Side-chain changes in a nanobody directed at a TfoX C-terminal domain

A surface that mixes aliphatic side chains with charged residues and exposed backbone asks a binder to cover nonpolar groups without leaving polar ones stranded. The site considered here, on a TfoX C-terminal domain-containing protein from unclassified Betaproteobacteria, posed this problem across its helices, loops and C-terminal tail. All structures and binding changes described below are computational predictions, not experimental observations.

Target sequence: MGCPACGLEHGLPEADIPLADVPNLGKVSAGWLQQVGLRTFADLQAMGSVRAWLLIEALGIKPSLNLLYAMEGALHGSHWLEVKRQRKTELLTQLEASREQGLI

Starting nanobody sequence: QVQLVESGGGLVQAGDSLRLACAASGIGINPLVMGWFRQAPGKEREYIARILRATGDTYYADSVKGRYTISRDNAKNTAYLQMNSLKPEDTANYYCAAVAVLRIGPRIIGGDYWGQGTQVTVSS

Predicted complex (target, then binder):
């Protein structure tokens, strides 16, 4: 639940907007997300940033960690630089745990 | 419709080898990741191994490293699990799983898919 006064979640995109129109994401990364079956912001919300990143990697692409921060920022209404500064270690731990435990 | 079909399970003695196969089928299917899990009675499902289609990279759970080898034949959309030096504690139902996308015309639909499982029983 977002805080109306702080503005964090009132900046979230509409569920049906195309991924290329989601803040923090560009045309290239939206294209990669489409190749793993995501079309809209709602699809990214359902999958989550860590799994999406790993599936892009499974395509044979070497996505940057900045993409992970960008997706996570989009999901929570934060700028990707803030995610990198505050949540890098947490997200990298989740990423490695998901690699070790499988993608299913 | 997507189907994963496992084969190769059975009853063997400790020290034996088995090779499991999992064939993935479905119109327009691209199985980006194929892998194996197992579940012994009364235990949680345990990740075993997975292989990526695009790079061929393999990953293994610590419990099976050095004894199991995963491979795939991309032309047949089939993954294989070679299990060597089997122990009674390897007794479990072995499940194939895949993360796949289906290309249906202009649409790409992603999903997780599971086989029905194949039983491996290792006697002392």
């Amino acid at each position: 639940m977002g805080c109306p006064a702080c503005g964090l979640e009132h900046g979230l995109p509409e569920a049906d907007i195309p991924l290329a129109d989601v803040p923090n994401l560009g045309k290239v990364s939206a294209g990669w997300l489409q190749q793993v079956g995501l079309r809209t912001f709602a699809d990214l919300q359902a999958m989550g940033s860590v799994r999406a990143w790993l599936l892009i990697e499974a395509l044979g692409i070497k996505p940057s960690l900045n993409l992970l921060y960008a997706m996570e920022g989009a999901l929570h209404g934060s700028h990707w630089l803030e995610v990198k500064r505050q949540r890098k270690t947490e997200l990298l731990t989740q990423l490695e745990a998901s690699r070790e435990q499988g993608l299913i | 419709q997507v189907q994963l079909v496992e084969s190769g399970g059975g009853l063997v003695q400790a020290g034996d080898s088995l090779r499991l196969a999992c064939a993935a089928s479905g119109i327009g299917i691209n199985p980006l990741v194929m892998g194996w899990f197992r579940q012994a009675p009364g235990k949680e499902r345990e990740y075993i191994a997975r292989i990526l289609r695009a790079t061929g990279d393999t990953y293994y759970a610590d419990s099976v490293k050095g004894r199991y080898t995963i491979s795939r034949d991309n032309a047949k959309n089939t993954a294989y699990l070679q299990m060597n030096s089997l122990k009674p504690e390897d007794t479990a139902n072995y499940y194939c799983a895949a993360v796949a996308v289906l290309r249906i015309g202009p649409r790409i639909i992603g999903g997780d898919y599971w086989g029905q499982g194949t039983q491996v029983t290792v006697s002392s």

Residues are numbered sequentially along each chain, not by an antibody scheme. In the starting design, binder V99 in CDR3 lay against target L55, L103 and I104, and binder L32 and V33 in CDR1 met target L59 and L103, respectively. The binder's framework lined the target's tail, while binder R50 hydrogen-bonded to the backbone of target R99 and binder D112 formed a salt bridge with target R51. Each variant was made from the running best, initially this design, and compared with it. All changes were in the binder.

The first variant combined L32V and V33P and ranked far worse. The original residues had touched target L59 and L103, but the variant could not be placed reliably on the target. Valine shortens the reach of position 32, and proline constrains the backbone and removes its amide hydrogen, so either change could have been responsible.

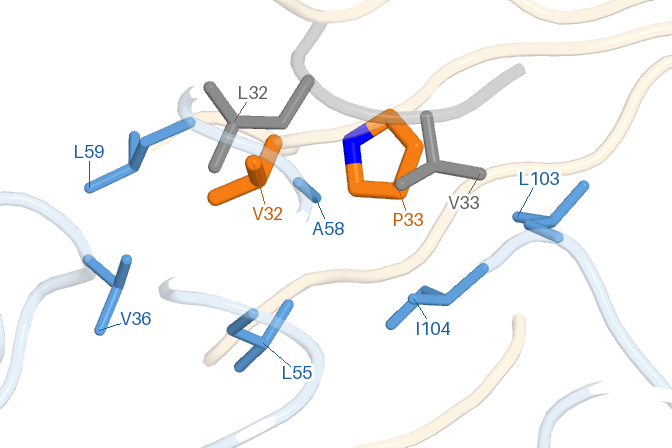
L32V and V33P are shown near target L59 and L103, with old side chains gray, new ones orange and target residues blue. Each close-up shows one of several predicted models, with close polar atoms joined by dashes; a bond that most other predictions lack is treated as absent in the text.

V99T together with I108R was computed to be unfavorable. Binder V99 had occupied the target's aliphatic patch and binder I108 had rested on target Q35. Both changes added polarity to CDR3, but no dependable bound structure emerged to distinguish their effects.

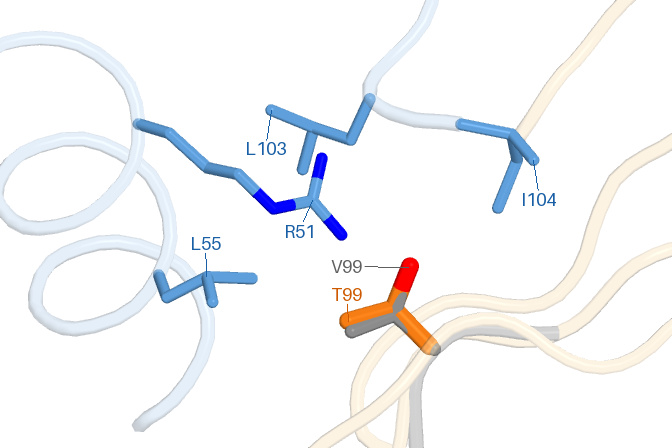
V99T is overlaid on the earlier pose beside target L55, L103 and I104.

With V99E, the modelled interface deteriorated sharply. The binding geometry became uncertain, plausibly because a carboxylate is costly to bury among target L55, L103 and I104, even with target R51 nearby.

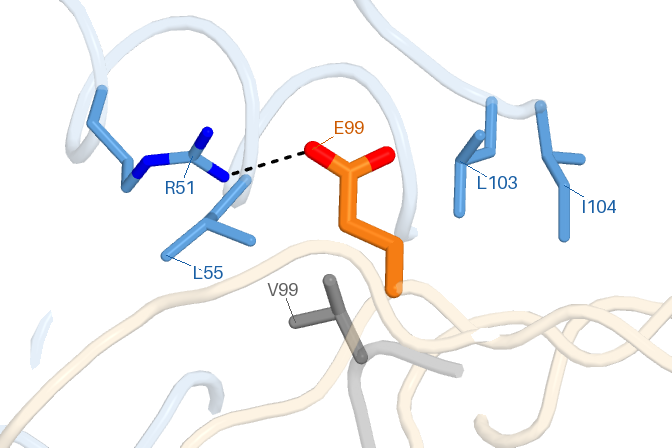
V99E is shown with target R51, L55, L103 and I104.

V99T alone left the ranking about the same and was not retained. Threonine kept the contact with target L55 but not those with L103 and I104. Its valine-like size and branching probably made it tolerable, which suggested that the earlier paired loss involved I108R, alone or in combination.

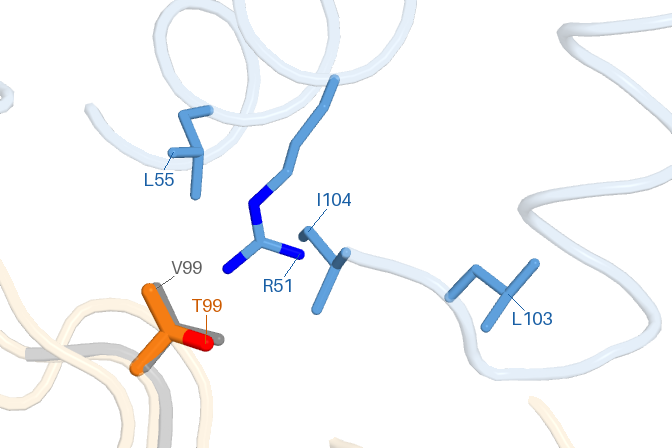
V99T is shown among target R51, L55, L103 and I104.

Pairing I108R with G110N was predicted to boost binding greatly, and both changes entered the running best. Arginine lay against target Q35 as isoleucine had. Binder G110 had only grazed target V36 and G37, whereas asparagine hydrogen-bonded to the V36 backbone. Elsewhere, binder V33 gained target I104 and binder V99 lost target L55, while binder R50 shifted its packing from target G102 to L103 and approached the like-charged target R99. The new hydrogen bond was an attractive explanation, although G110N was never tested alone.

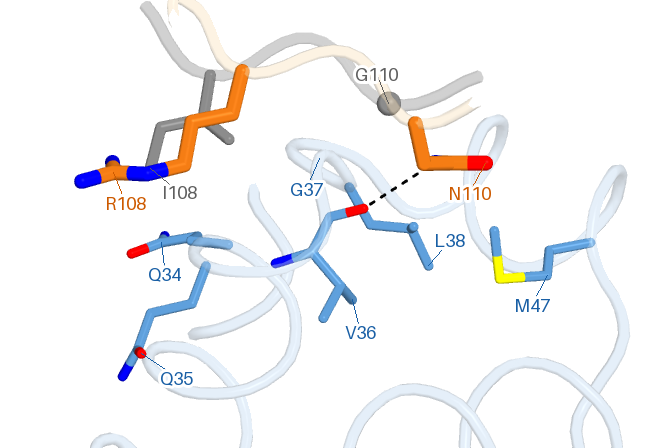
I108R and G110N are shown beside target Q35, V36 and G37.

A variant carrying V99F and N110M was far inferior by the score and had no well-defined bound arrangement. It enlarged the valine that met target L103 and I104 and removed the amide that bonded to target V36. Crowding, loss of that bond, or both may have contributed.

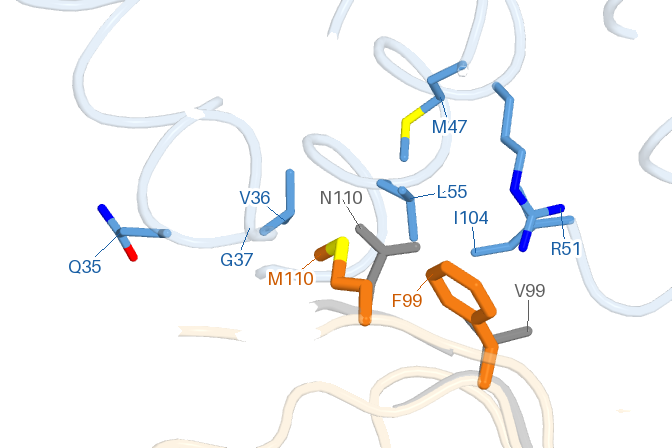
V99F and N110M are overlaid on the earlier pose near target V36, L55 and I104.

The modelled interface improved with L52N in CDR2, which was carried forward. Leucine had simply leaned on target A58, whereas asparagine hydrogen-bonded to its backbone. Carbonyls near a helix end often lack partners within the helix, which may explain why an amide suited this spot. Binder L32 also gained target A58, and binder R50 no longer sat close to the charge of target R99, although binder V33 and A54 lost contact with target I104 and L59, respectively.

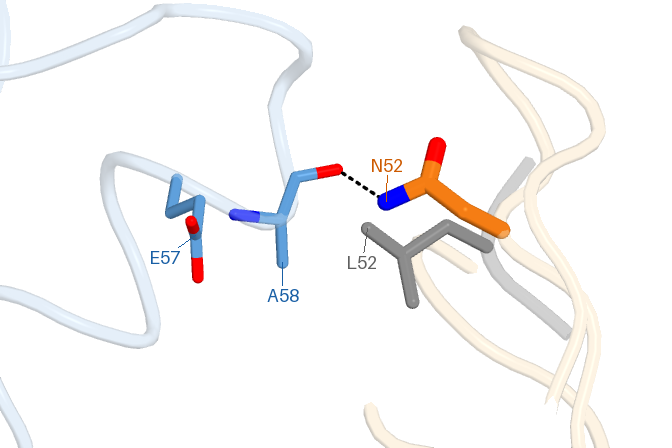
L52N is shown next to target E57 and A58.

R108L made no appreciable difference to the ranking, so arginine stayed. Leucine contacted target Q35 just as arginine and isoleucine had, suggesting that this contact did not need a positive charge. It also pointed toward N110 as the likelier source of the earlier gain.

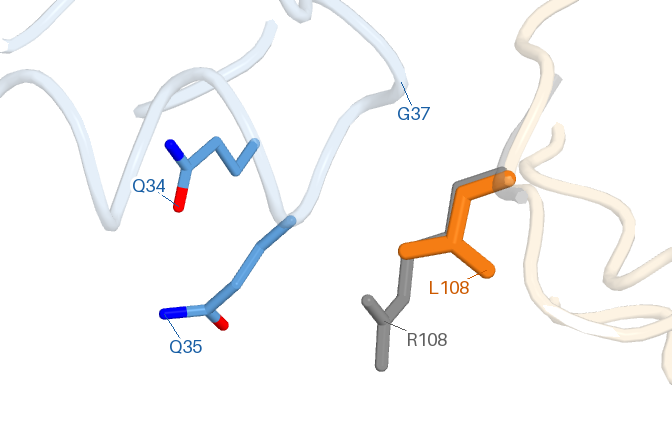
R108L is shown with target Q34, Q35 and G37.

P31V in CDR1 was computed to be roughly neutral and was not adopted. Neither residue made a persistent contact with the target, so the added backbone freedom and different nonpolar shape apparently mattered little.

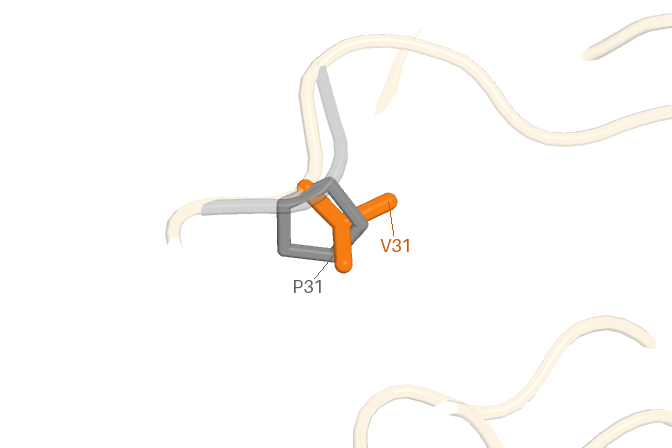
P31V is shown with no target residue close enough to draw.

At the neighboring position, L32W was predicted to diminish binding severely. Leucine had fitted against target A58 and L59, whereas the tryptophan variant could not be positioned with confidence. The rigid indole was probably too bulky for the space beside this helix.

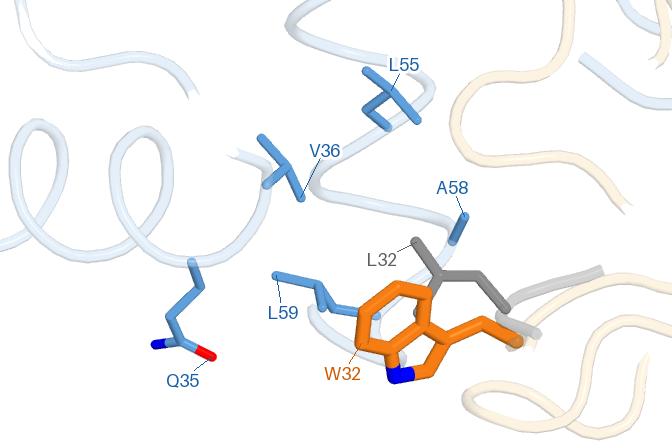
L32W is overlaid on the earlier pose near target L55, A58 and L59.

Y59W in CDR2 ranked worse. Tyrosine had lain along target E100, but tryptophan found no lasting partner. Binder F37 also lost target L103, and binder R50 lost its hydrogen bond to the backbone of target G102, although binder V33 regained target I104. The larger ring thus appeared to disturb the neighboring hold on the tail.

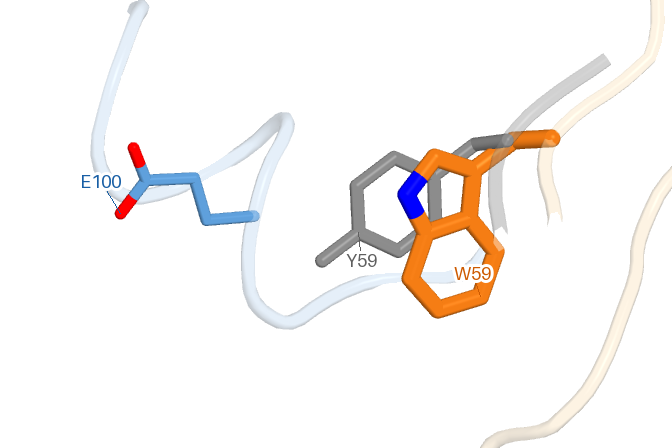
Y59W is shown beside target E100.

V99Y was computed to be strongly unfavorable. Valine's contacts with target L103 and I104 gave way to an unresolved binding mode, consistent with a space too tight for a phenolic ring or poorly suited to its hydroxyl.

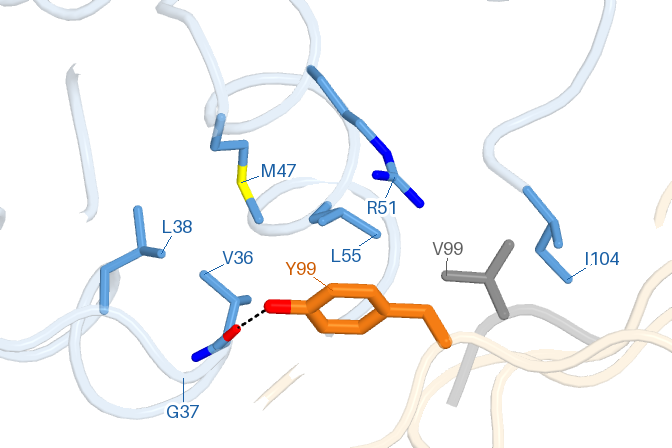
V99Y is shown among target V36, M47, R51, L55 and I104.

V99F alone ranked far worse. Again no reliable complex replaced the one in which valine met target L103 and I104. Because phenylalanine lacks the hydroxyl, bulk was the likelier problem for both rings, and this change could have sufficed for the loss seen when it accompanied N110M.

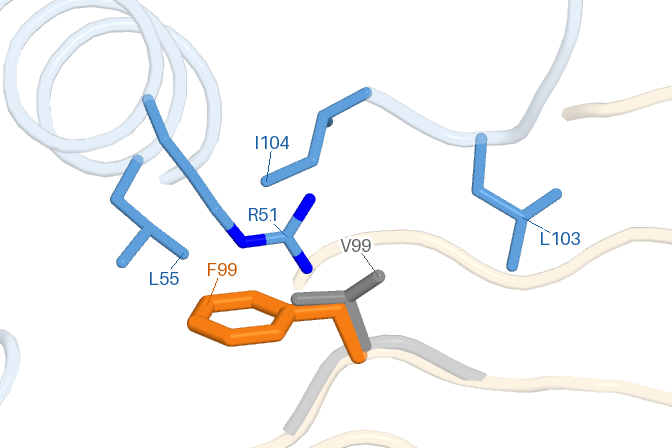
V99F is overlaid on the earlier pose with target R51, L55, L103 and I104.

When L32F and Y59F were introduced together, the modelled interface deteriorated greatly. One change enlarged the residue facing target A58 and L59, and the other removed a hydroxyl from the ring on target E100. The variant's placement was too uncertain to assign new contacts.

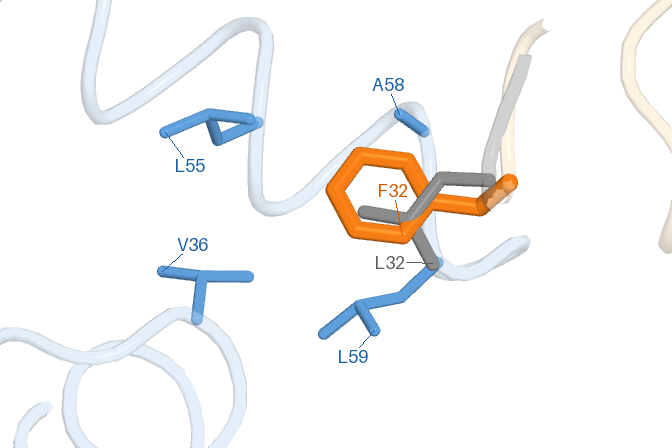
L32F is overlaid on the earlier pose near target A58 and L59.

L32F by itself was far inferior by the score, and likewise gave no trustworthy structure. It was therefore sufficient for a large loss, leaving the effect of Y59F unknown. As with tryptophan, an aromatic ring seemed unable to reproduce leucine's fit against target A58 and L59.

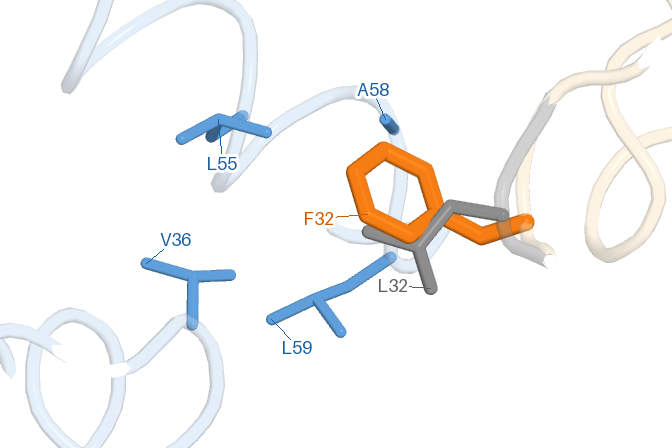
L32F is overlaid on the earlier pose among target V36, L55, A58 and L59.

P31I ranked about level with the running best and was not kept. Isoleucine, like proline, did not engage the target steadily. Binder L32 lost its contact with target L59 at no evident cost, which the contacts did not explain.

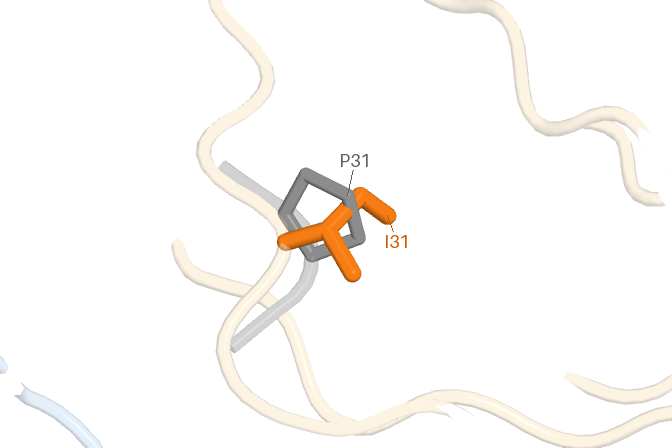
P31I is shown without target residues, none being near enough to draw.

A98V in CDR3 left predicted binding essentially unchanged, and alanine remained. Both side chains only brushed target L103, so the extra methyl groups presumably added little useful packing.

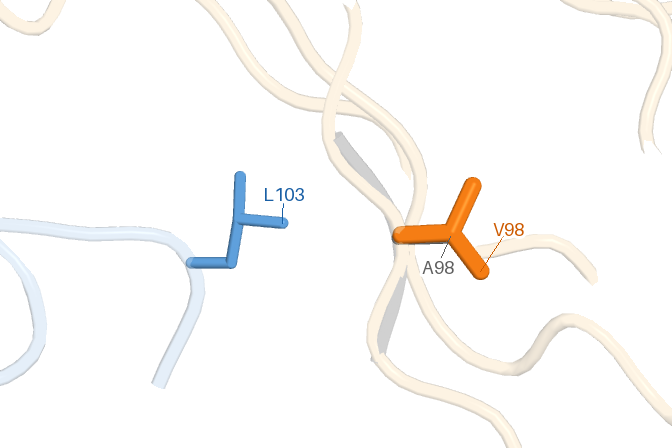
A98V is shown near target L103.

The best design overall carried L52N, I108R and G110N. It ranked far better than the starting design, and its interface was predicted with confidence.

Final nanobody sequence: QVQLVESGGGLVQAGDSLRLACAASGIGINPLVMGWFRQAPGKEREYIARINRATGDTYYADSVKGRYTISRDNAKNTAYLQMNSLKPEDTANYYCAAVAVLRIGPRRINGDYWGQGTQVTVSS

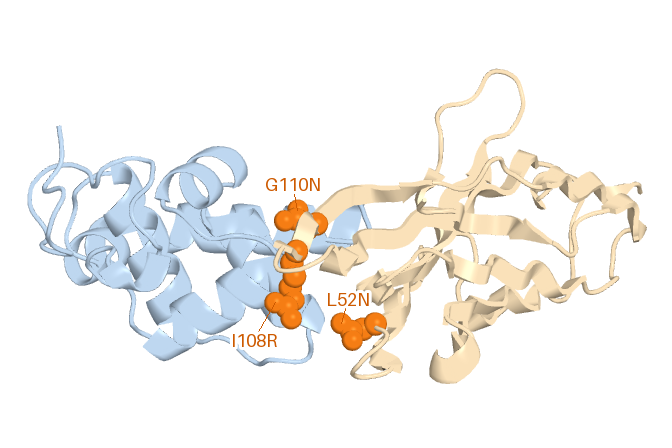
The final complex is shown with the target pale blue, the binder pale orange and side chains that differ from the start as orange spheres.

For this target, the predictions favored a closely fitted aliphatic center flanked by hydrogen bonds to the target backbone. At the center, they favored leucine at binder position 32 against target A58 and L59, and a small, branched, uncharged residue at binder position 99, where valine met target L103 and I104 and threonine was tolerated. On the flanks, they favored asparagine at binder position 52 for the backbone of target A58, and probably at position 110 for that of target V36. Binder V33, F37, Y47, R50 and Y59 held the target's C-terminal stretch and binder D112 paired with target R51, though of these only Y59 was varied alone. Binder positions 31, 98 and 108 accepted the aliphatic replacements tried without benefit. The predictions disfavored aromatic rings at binder positions 32 and 99, glutamate at 99, tryptophan at 59, and the pairings of L32V with V33P and of V99T with I108R.